Designing a minibinder against a Micromonospora flavin reductase

The target is a flavin reductase from Micromonospora, or possibly one domain of it: MIARPRPHLPMRPAWLCRNCAAPWPCGPAQLALAAEFYGHSIALAFYLAASMQEAIDDAYGLGLCPDLPALHARFLGWLSLARRSHR

The starting binder is: SKPERAREELRRAFQAAKSEILAKINARRASSEDDDEDEDDDDDLLDFAIESFRSLFDSFARRIAA

In silico complex, binder last:
Amino acid sequence: MIARPRPHLPMRPAWLCRNCAAPWPCGPAQLALAAEFYGHSIALAFYLAASMQEAIDDAYGLGLCPDLPALHARFLGWLSLARRSHR
Amino acid sequence: SKPERAREELRRAFQAAKSEILAKINARRASSEDDDEDEDDDDDLLDFAIESFRSLFDSFARRIAA
């Protein structure tokens, strides 16, 4: 995982932000992803779904029972709101 | 072990569903004569993708809980 100055990237297997320690994607990560994938919201949805699958896999590797509805809201639920609400 | 089987099953199910969802999105895009949807992604297509992944993960959760 390669980072520019202090990007908000996930730290596995806990999936906390490496910069701010909030659950990833944190607010700044969501903003950065929305900017990076501007005009490519379908691709972003697929990227975050793949990230969610990895987070579920990591949770099983830790012996946890991941809360899939909560993870879906966390990883994917913000996408339509991010296009509308942030500035 | 059982956790390893659940993880393998999730990976397989995710890849199959991902391919199916992408095929449906591409079929919708192919029926459009305009190819400039990069900035005008249809909110319906985005919602379809999000709901499809939700359905995938819900189905997986139900199978694991059994």

All structures and changes in binding here are computed predictions, not measurements.

What happens when the binder takes Arg7 to Asp, Leu10 to Ile and Leu22 to Tyr in its first helix, plus Glu37 to Arg in its loop? The mutant is far less likely to bind, by the model, so the start remains the working design. Arg7 formed a salt bridge with target Asp57, whereas Asp7 only grazes target Tyr60, and Tyr22 loses leucine's contact with target Phe46. Placing one acid near another is a plausible cause, though the replacements cannot be separated.

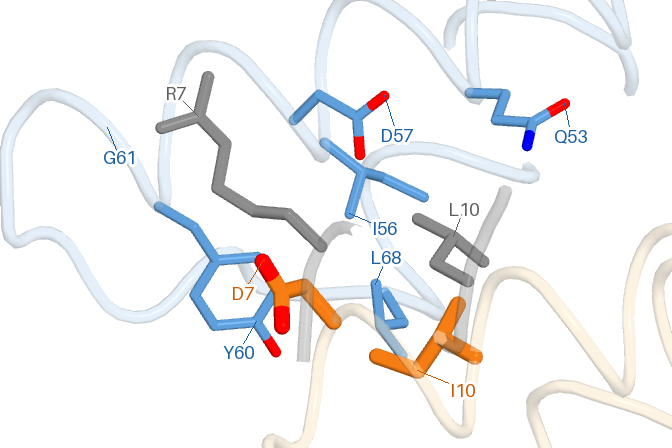
Arg7 to Asp and Leu10 to Ile near target Ile56, Asp57 and Tyr60, with old side chains gray, new ones orange and target residues blue. Here and below, any dashes link polar atoms that lie close in one sampled model; only those that persist from model to model count as bonds in the text.

How about Arg7 to Lys, with Phe53 to Trp in the second helix? This pair is inferior by the score. Lys7 keeps the positive charge but rests against target Asp57 without a salt bridge or hydrogen bond. Trp53 adds target Ala45 and Leu76 to phenylalanine's partners, Phe46 and Ala49, so the lost polar bonds may outweigh the wider packing.

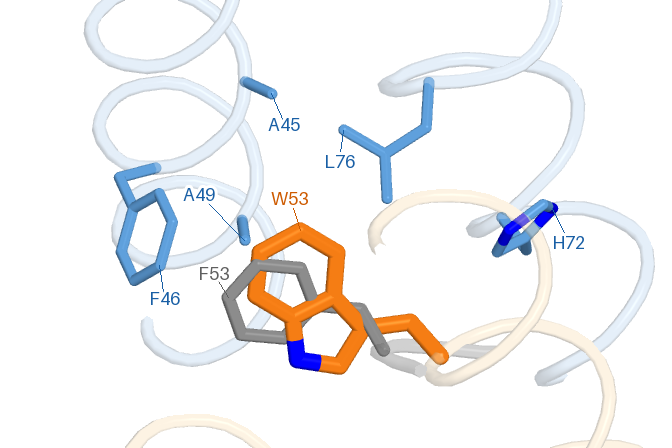
Phe53 to Trp beside target Ala45, Phe46, Ala49 and Leu76.

What do Arg29 to Phe and Phe57 to Ile do, one in each helix? The score is about level, and the working design stays. Ile57 still touches target Met52 and trades Ile56 for Leu68, one hydrophobic partner for another. Phe29 finds no lasting contact.

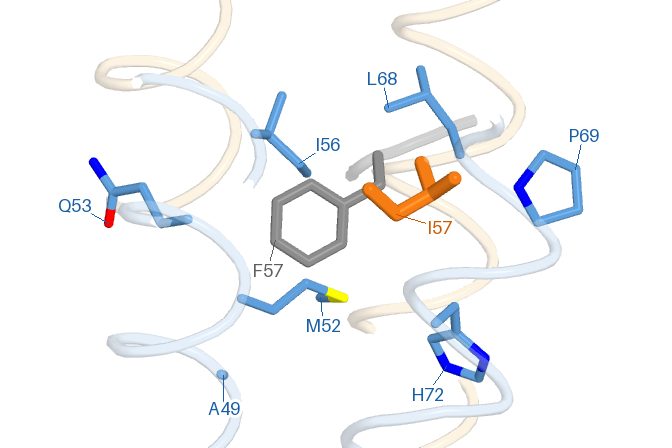
Phe57 to Ile among target Met52, Ile56 and Leu68.

And Leu22 to Phe with Glu37 to Ser? By the model, binding is about as likely as before. Phe22 lies against target Phe46 just as leucine did, and loop position 37 stays clear of the target. Neither is kept.

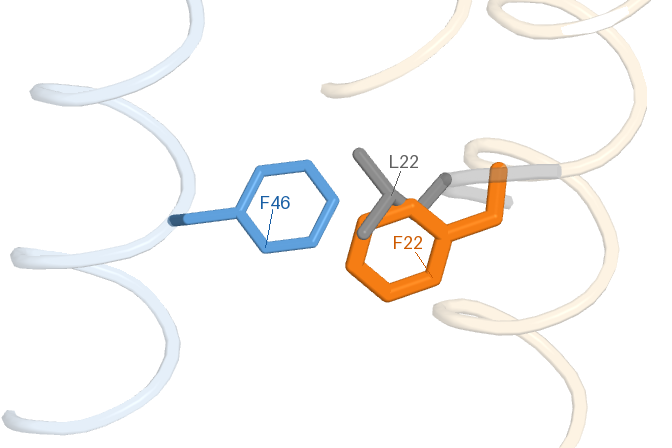
Leu22 to Phe next to target Phe46.

What follows from Ala49 to Asp and Phe53 to Arg, both in the second helix? The result is far inferior by the score, and the model cannot place the binder with confidence. Both positions faced target Phe46, so the likely trouble is the cost of burying charges against a hydrophobic surface.

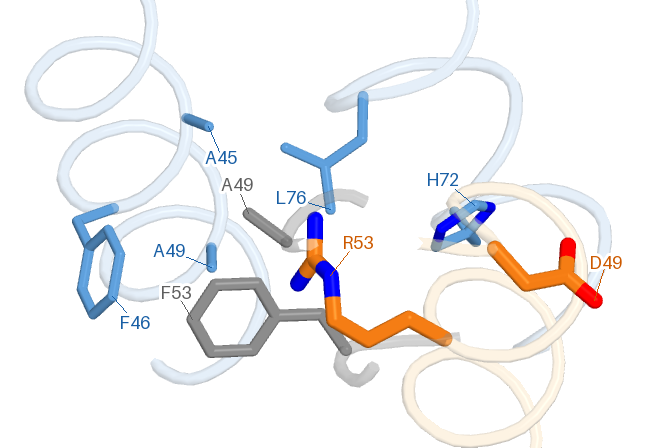
Phe53 to Arg and Ala49 to Asp, overlaid on the earlier pose near target Ala45, Phe46 and Ala49.

How does the binder fare with Ala6 to Gly and Phe60 to Glu? It is less likely to bind, by the model. Phe60 lay against target Tyr60 and Leu68, and glutamate holds neither. Binder Arg7 also loses its salt bridge. Position 6 makes no steady contact, but glycine may loosen the first helix.

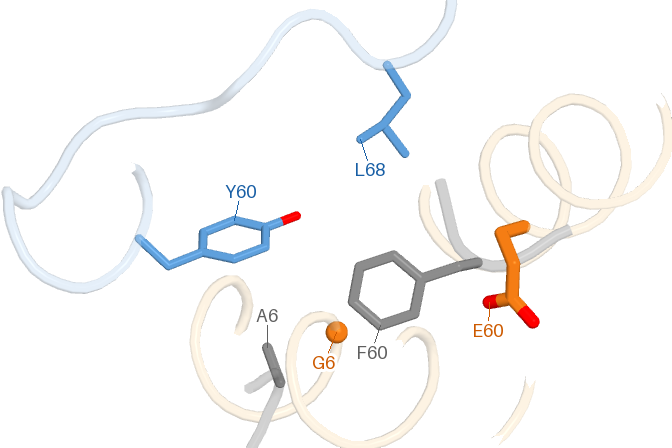
Phe60 to Glu and Ala6 to Gly, with target Tyr60 and Leu68.

What about Arg11 to Gln and Phe14 to Ile, in the first helix? The score marks this mutant as inferior. Gln11 settles against target Gln53, but Ile14 keeps only that same residue, giving up the ring's contacts with target Ala49 and Ala50. Thinner coverage of the target helix may contribute.

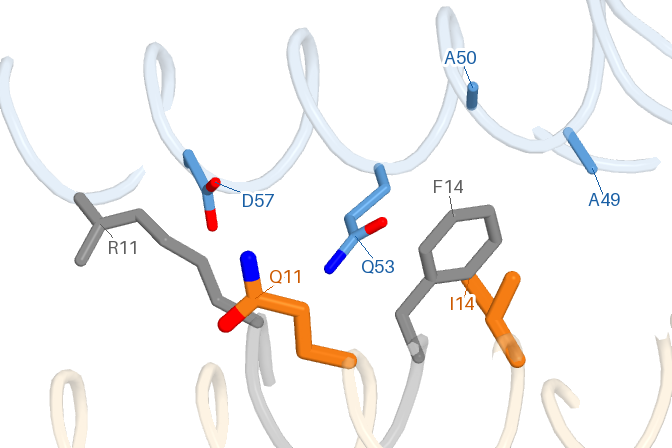
Phe14 to Ile and Arg11 to Gln facing target Ala49, Ala50 and Gln53.

What comes of Glu39 to Ser in the loop and Phe57 to Met? The mutant is more likely to bind, by the model, and becomes the working design. Met57 keeps target Met52, releases Ile56 and reaches Leu68 and His72. Its flexible chain may fit between the target's helices better than a ring does. Ser39 only brushes the target, though removing an acid from this very acidic loop could also matter.

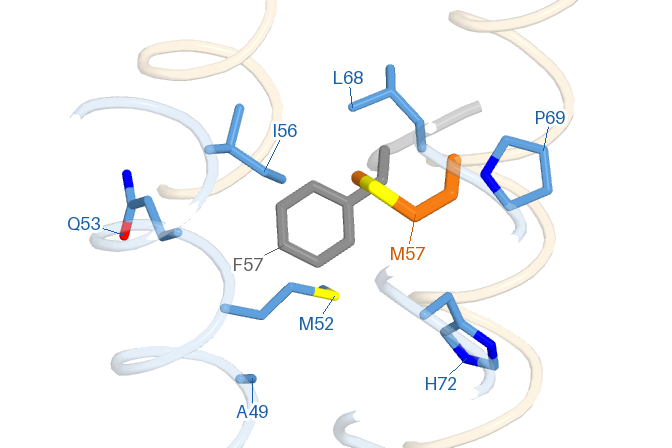
Phe57 to Met among target Met52, Ile56, Leu68 and His72.

On that background, what do Arg7 to His and Phe53 to Tyr bring? They prove superior by the score, and both are carried forward. His7 replaces the salt bridge to target Asp57 with a hydrogen bond and still leans on target Tyr60. Together with the lysine mutant, this suggests that hydrogen bonding matters more here than charge. Tyr53 touches target Ala49 and Leu76 as phenylalanine did, and its share of the gain is unknown.

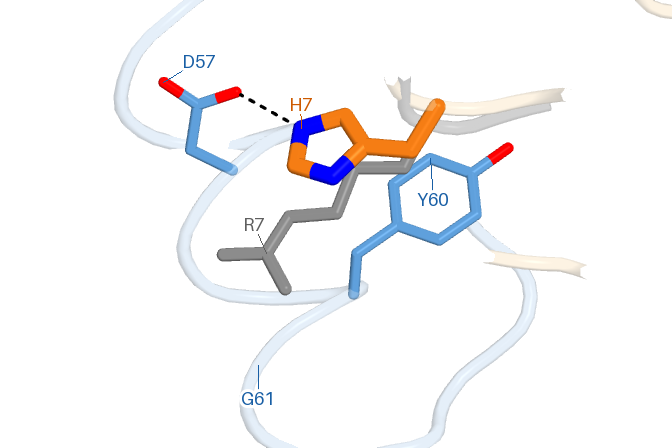
Arg7 to His beside target Asp57 and Tyr60.

What is the effect of Leu10 to Ser with Phe60 to Met? Binding becomes less likely, by the model. Leu10 rested on target Ile56 and Leu68, while the small, polar serine hardly reaches Ile56. Met60 meets target Leu68 more fully than Phe60 now does, but apparently not enough to compensate.

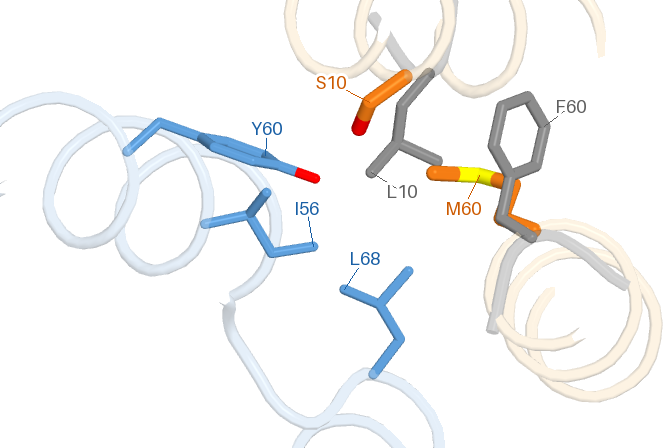
Leu10 to Ser and Phe60 to Met near target Ile56, Tyr60 and Leu68.

How do Phe14 to Leu, Asp38 to Ile, Leu46 to Thr and Ala61 to Leu work together? The score hardly moves, and none is kept. In the first helix, Leu14 loses target Ala49, Met52 and Ile56. In the second, Thr46 gains a hydrogen bond to target Ser41 and Leu61 adds target Leu68, so gains and losses may cancel. Ile38, in the loop, makes no steady contact.

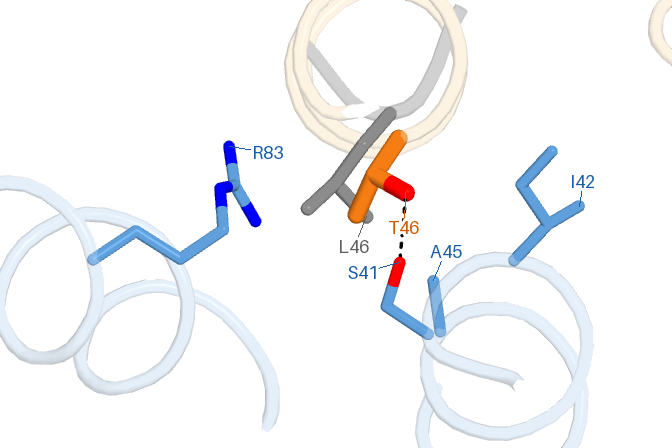
Leu46 to Thr near target Ser41 and Arg83.

What if Leu22 to Ile is paired with Leu46 to Arg? The mutant is about as likely to bind, by the model, and is set aside. Ile22 preserves the contact with target Phe46. Arg46 still touches target Ser41 and Arg83, and the closeness of the two positive charges brings no evident net penalty.

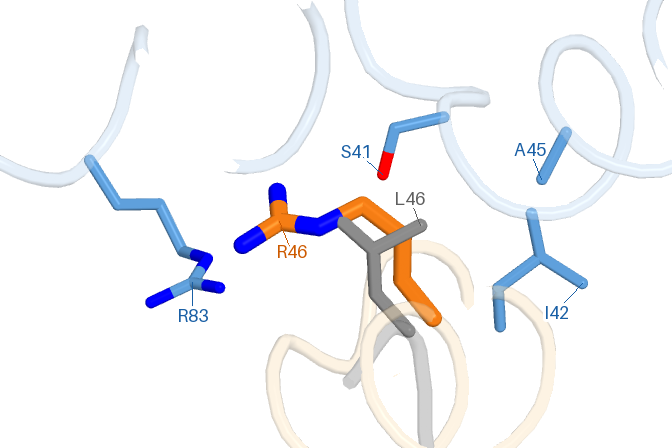
Leu46 to Arg beside target Ser41 and Arg83.

And if Leu46 to Arg comes with Pro3 to Tyr, Asp41 to Asn and Asp42 to Trp? This combination is inferior by the score. Tyr3 reaches target Cys65, and Trp42 and Arg46 both meet target Ile42, while binder Leu45 loses it. Arg46 again sits near target Arg83, but that was tolerated before, and the contacts leave the decline unexplained.

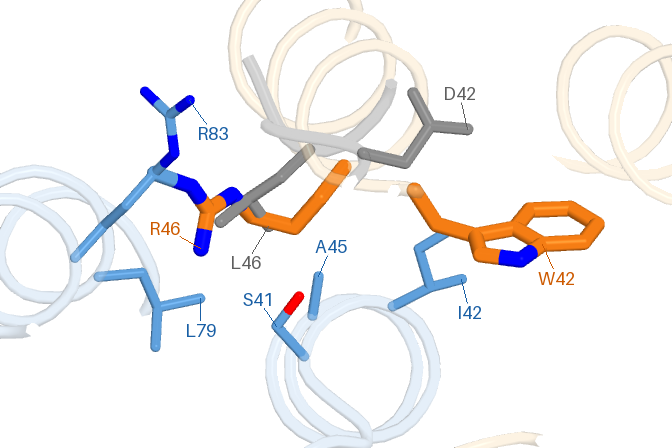
Leu46 to Arg and Asp42 to Trp around target Ser41, Ile42 and Arg83.

What do Arg11 to Glu and Asp47 to His change, one in each helix? By the model, they make the binder less likely to bind. In the working design, Arg11 pairs with target Asp57 and Asp47 with target Arg83. Both salt bridges disappear, a likely reason for the drop, and Glu11 puts an acid where a base met the target's acid.

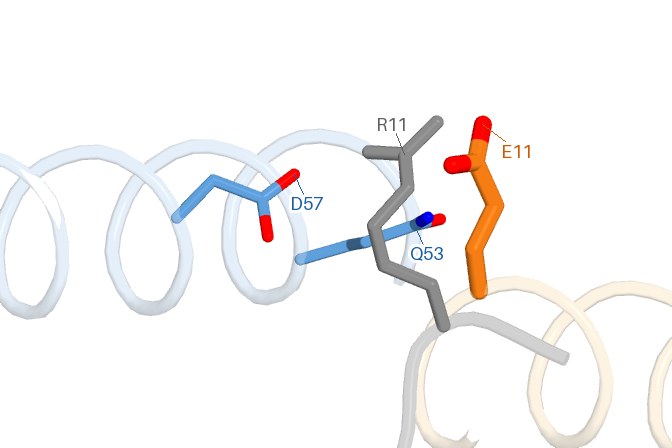
Arg11 to Glu near target Gln53 and Asp57.

How do Asp58 to Val and Phe60 to Trp fare, late in the second helix? The mutant comes out inferior by the score. Val58, like the aspartate, only skims target Pro69. Trp60 presses on target Leu68, but binder Leu10 loses that residue, so the larger ring may displace useful packing.

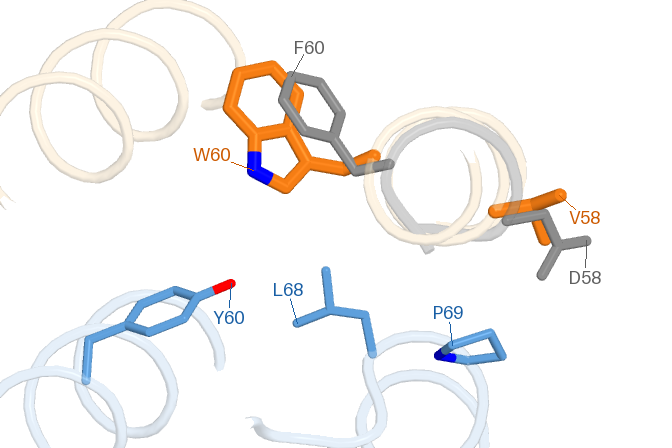
Phe60 to Trp and Asp58 to Val near target Tyr60, Leu68 and Pro69.

What results from Phe14 to Met, Asp40 to Ser, Asp43 to Pro and Ser59 to Asn? This mutant is more likely to bind, by the model, and takes over as the working design. Loop residue Asp40 barely met the target, whereas Ser40 hydrogen bonds to the backbone of target Gly39 and pairs its own backbone with target Ser41 and Ile42. Met14 keeps just target Met52 and Gln53, and Pro43 and Asn59 make no steady contact. Anchoring the loop may help, but similar backbone bonds appeared in mutants that did not improve, so no single replacement can take the credit.

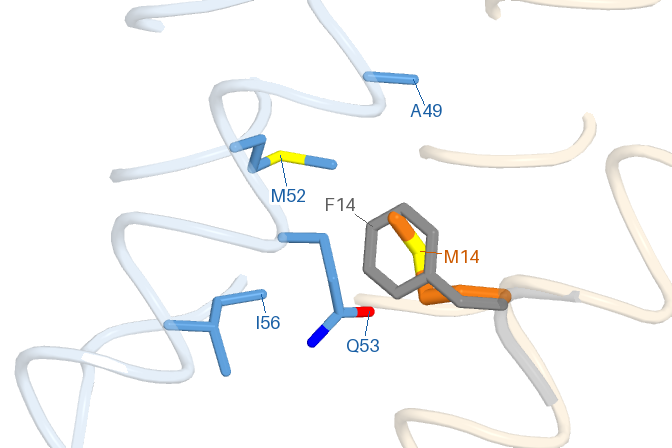
Phe14 to Met facing target Ala49, Met52, Gln53 and Ile56.

What about Glu37 to Ala with Ile50 to Val in the second helix? The score is essentially unchanged, so neither is adopted. Val50 keeps the backbone hydrogen bond to target His72 and the contact with Leu79, exchanging target Ser80 for Leu76. Position 37 again stays off the interface.

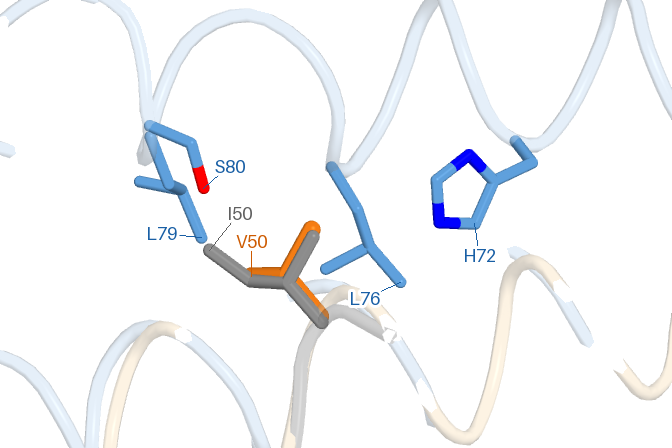
Ile50 to Val among target His72, Leu76, Leu79 and Ser80.

And Ile50 to Val with Asp41 to Asn? Binding is about equally likely, by the model, and the working design stands. Asn41 reproduces the aspartate's contact with target Gly39 and hydrogen bond to Ser41, suggesting that the charge is dispensable. Val50 again holds target His72 and Leu79.

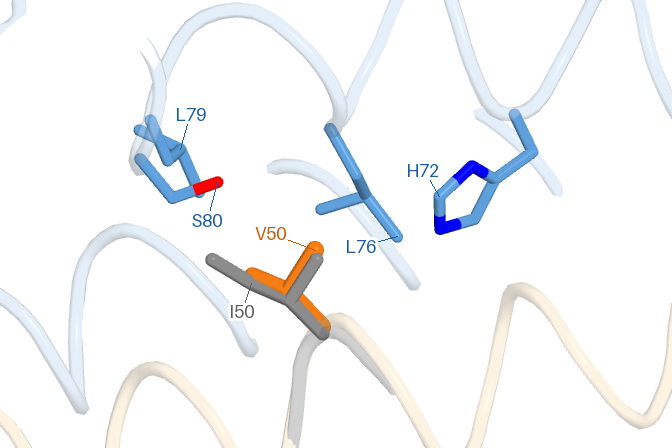
Ile50 to Val with target His72, Leu79 and Ser80.

The best design overall carries His7, Met14, Ser39, Ser40, Pro43, Tyr53, Met57 and Asn59. It is far superior to the start by the score, and its interface is predicted with confidence: SKPERAHEELRRAMQAAKSEILAKINARRASSEDDDEDSSDDPDLLDFAIESYRSLMDNFARRIAA

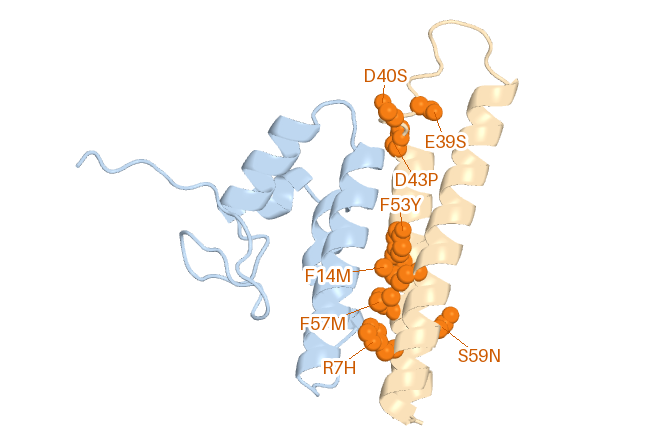
The final complex, with the target pale blue, the binder pale orange and side chains that differ from the start as orange spheres.

The predictions favor a binder whose two helices cover the target's hydrophobic surface. That means leucine at binder position 10 against target Ile56 and Leu68, methionine at 57 against Met52, Leu68 and His72, and tyrosine or phenylalanine at 53 against Ala49 and Leu76. Binder Met14 covers target Met52 and Gln53, while Lys18, Ile21, Leu22 and Ile25 surround target Phe46. Leucine, isoleucine or phenylalanine serves at 22, and isoleucine or valine at 50.

For polar contacts, the predictions favor a hydrogen-bonding side chain such as histidine at binder position 7 for target Asp57, keeping Arg11 and Asp47, and small polar residues at 40 and 41 beside target Gly39 to Ile42. They disfavor acids at 7 and 11, charges at 49 and 53, serine at 10 and replacing Phe60, although each of these was tried only alongside other replacements.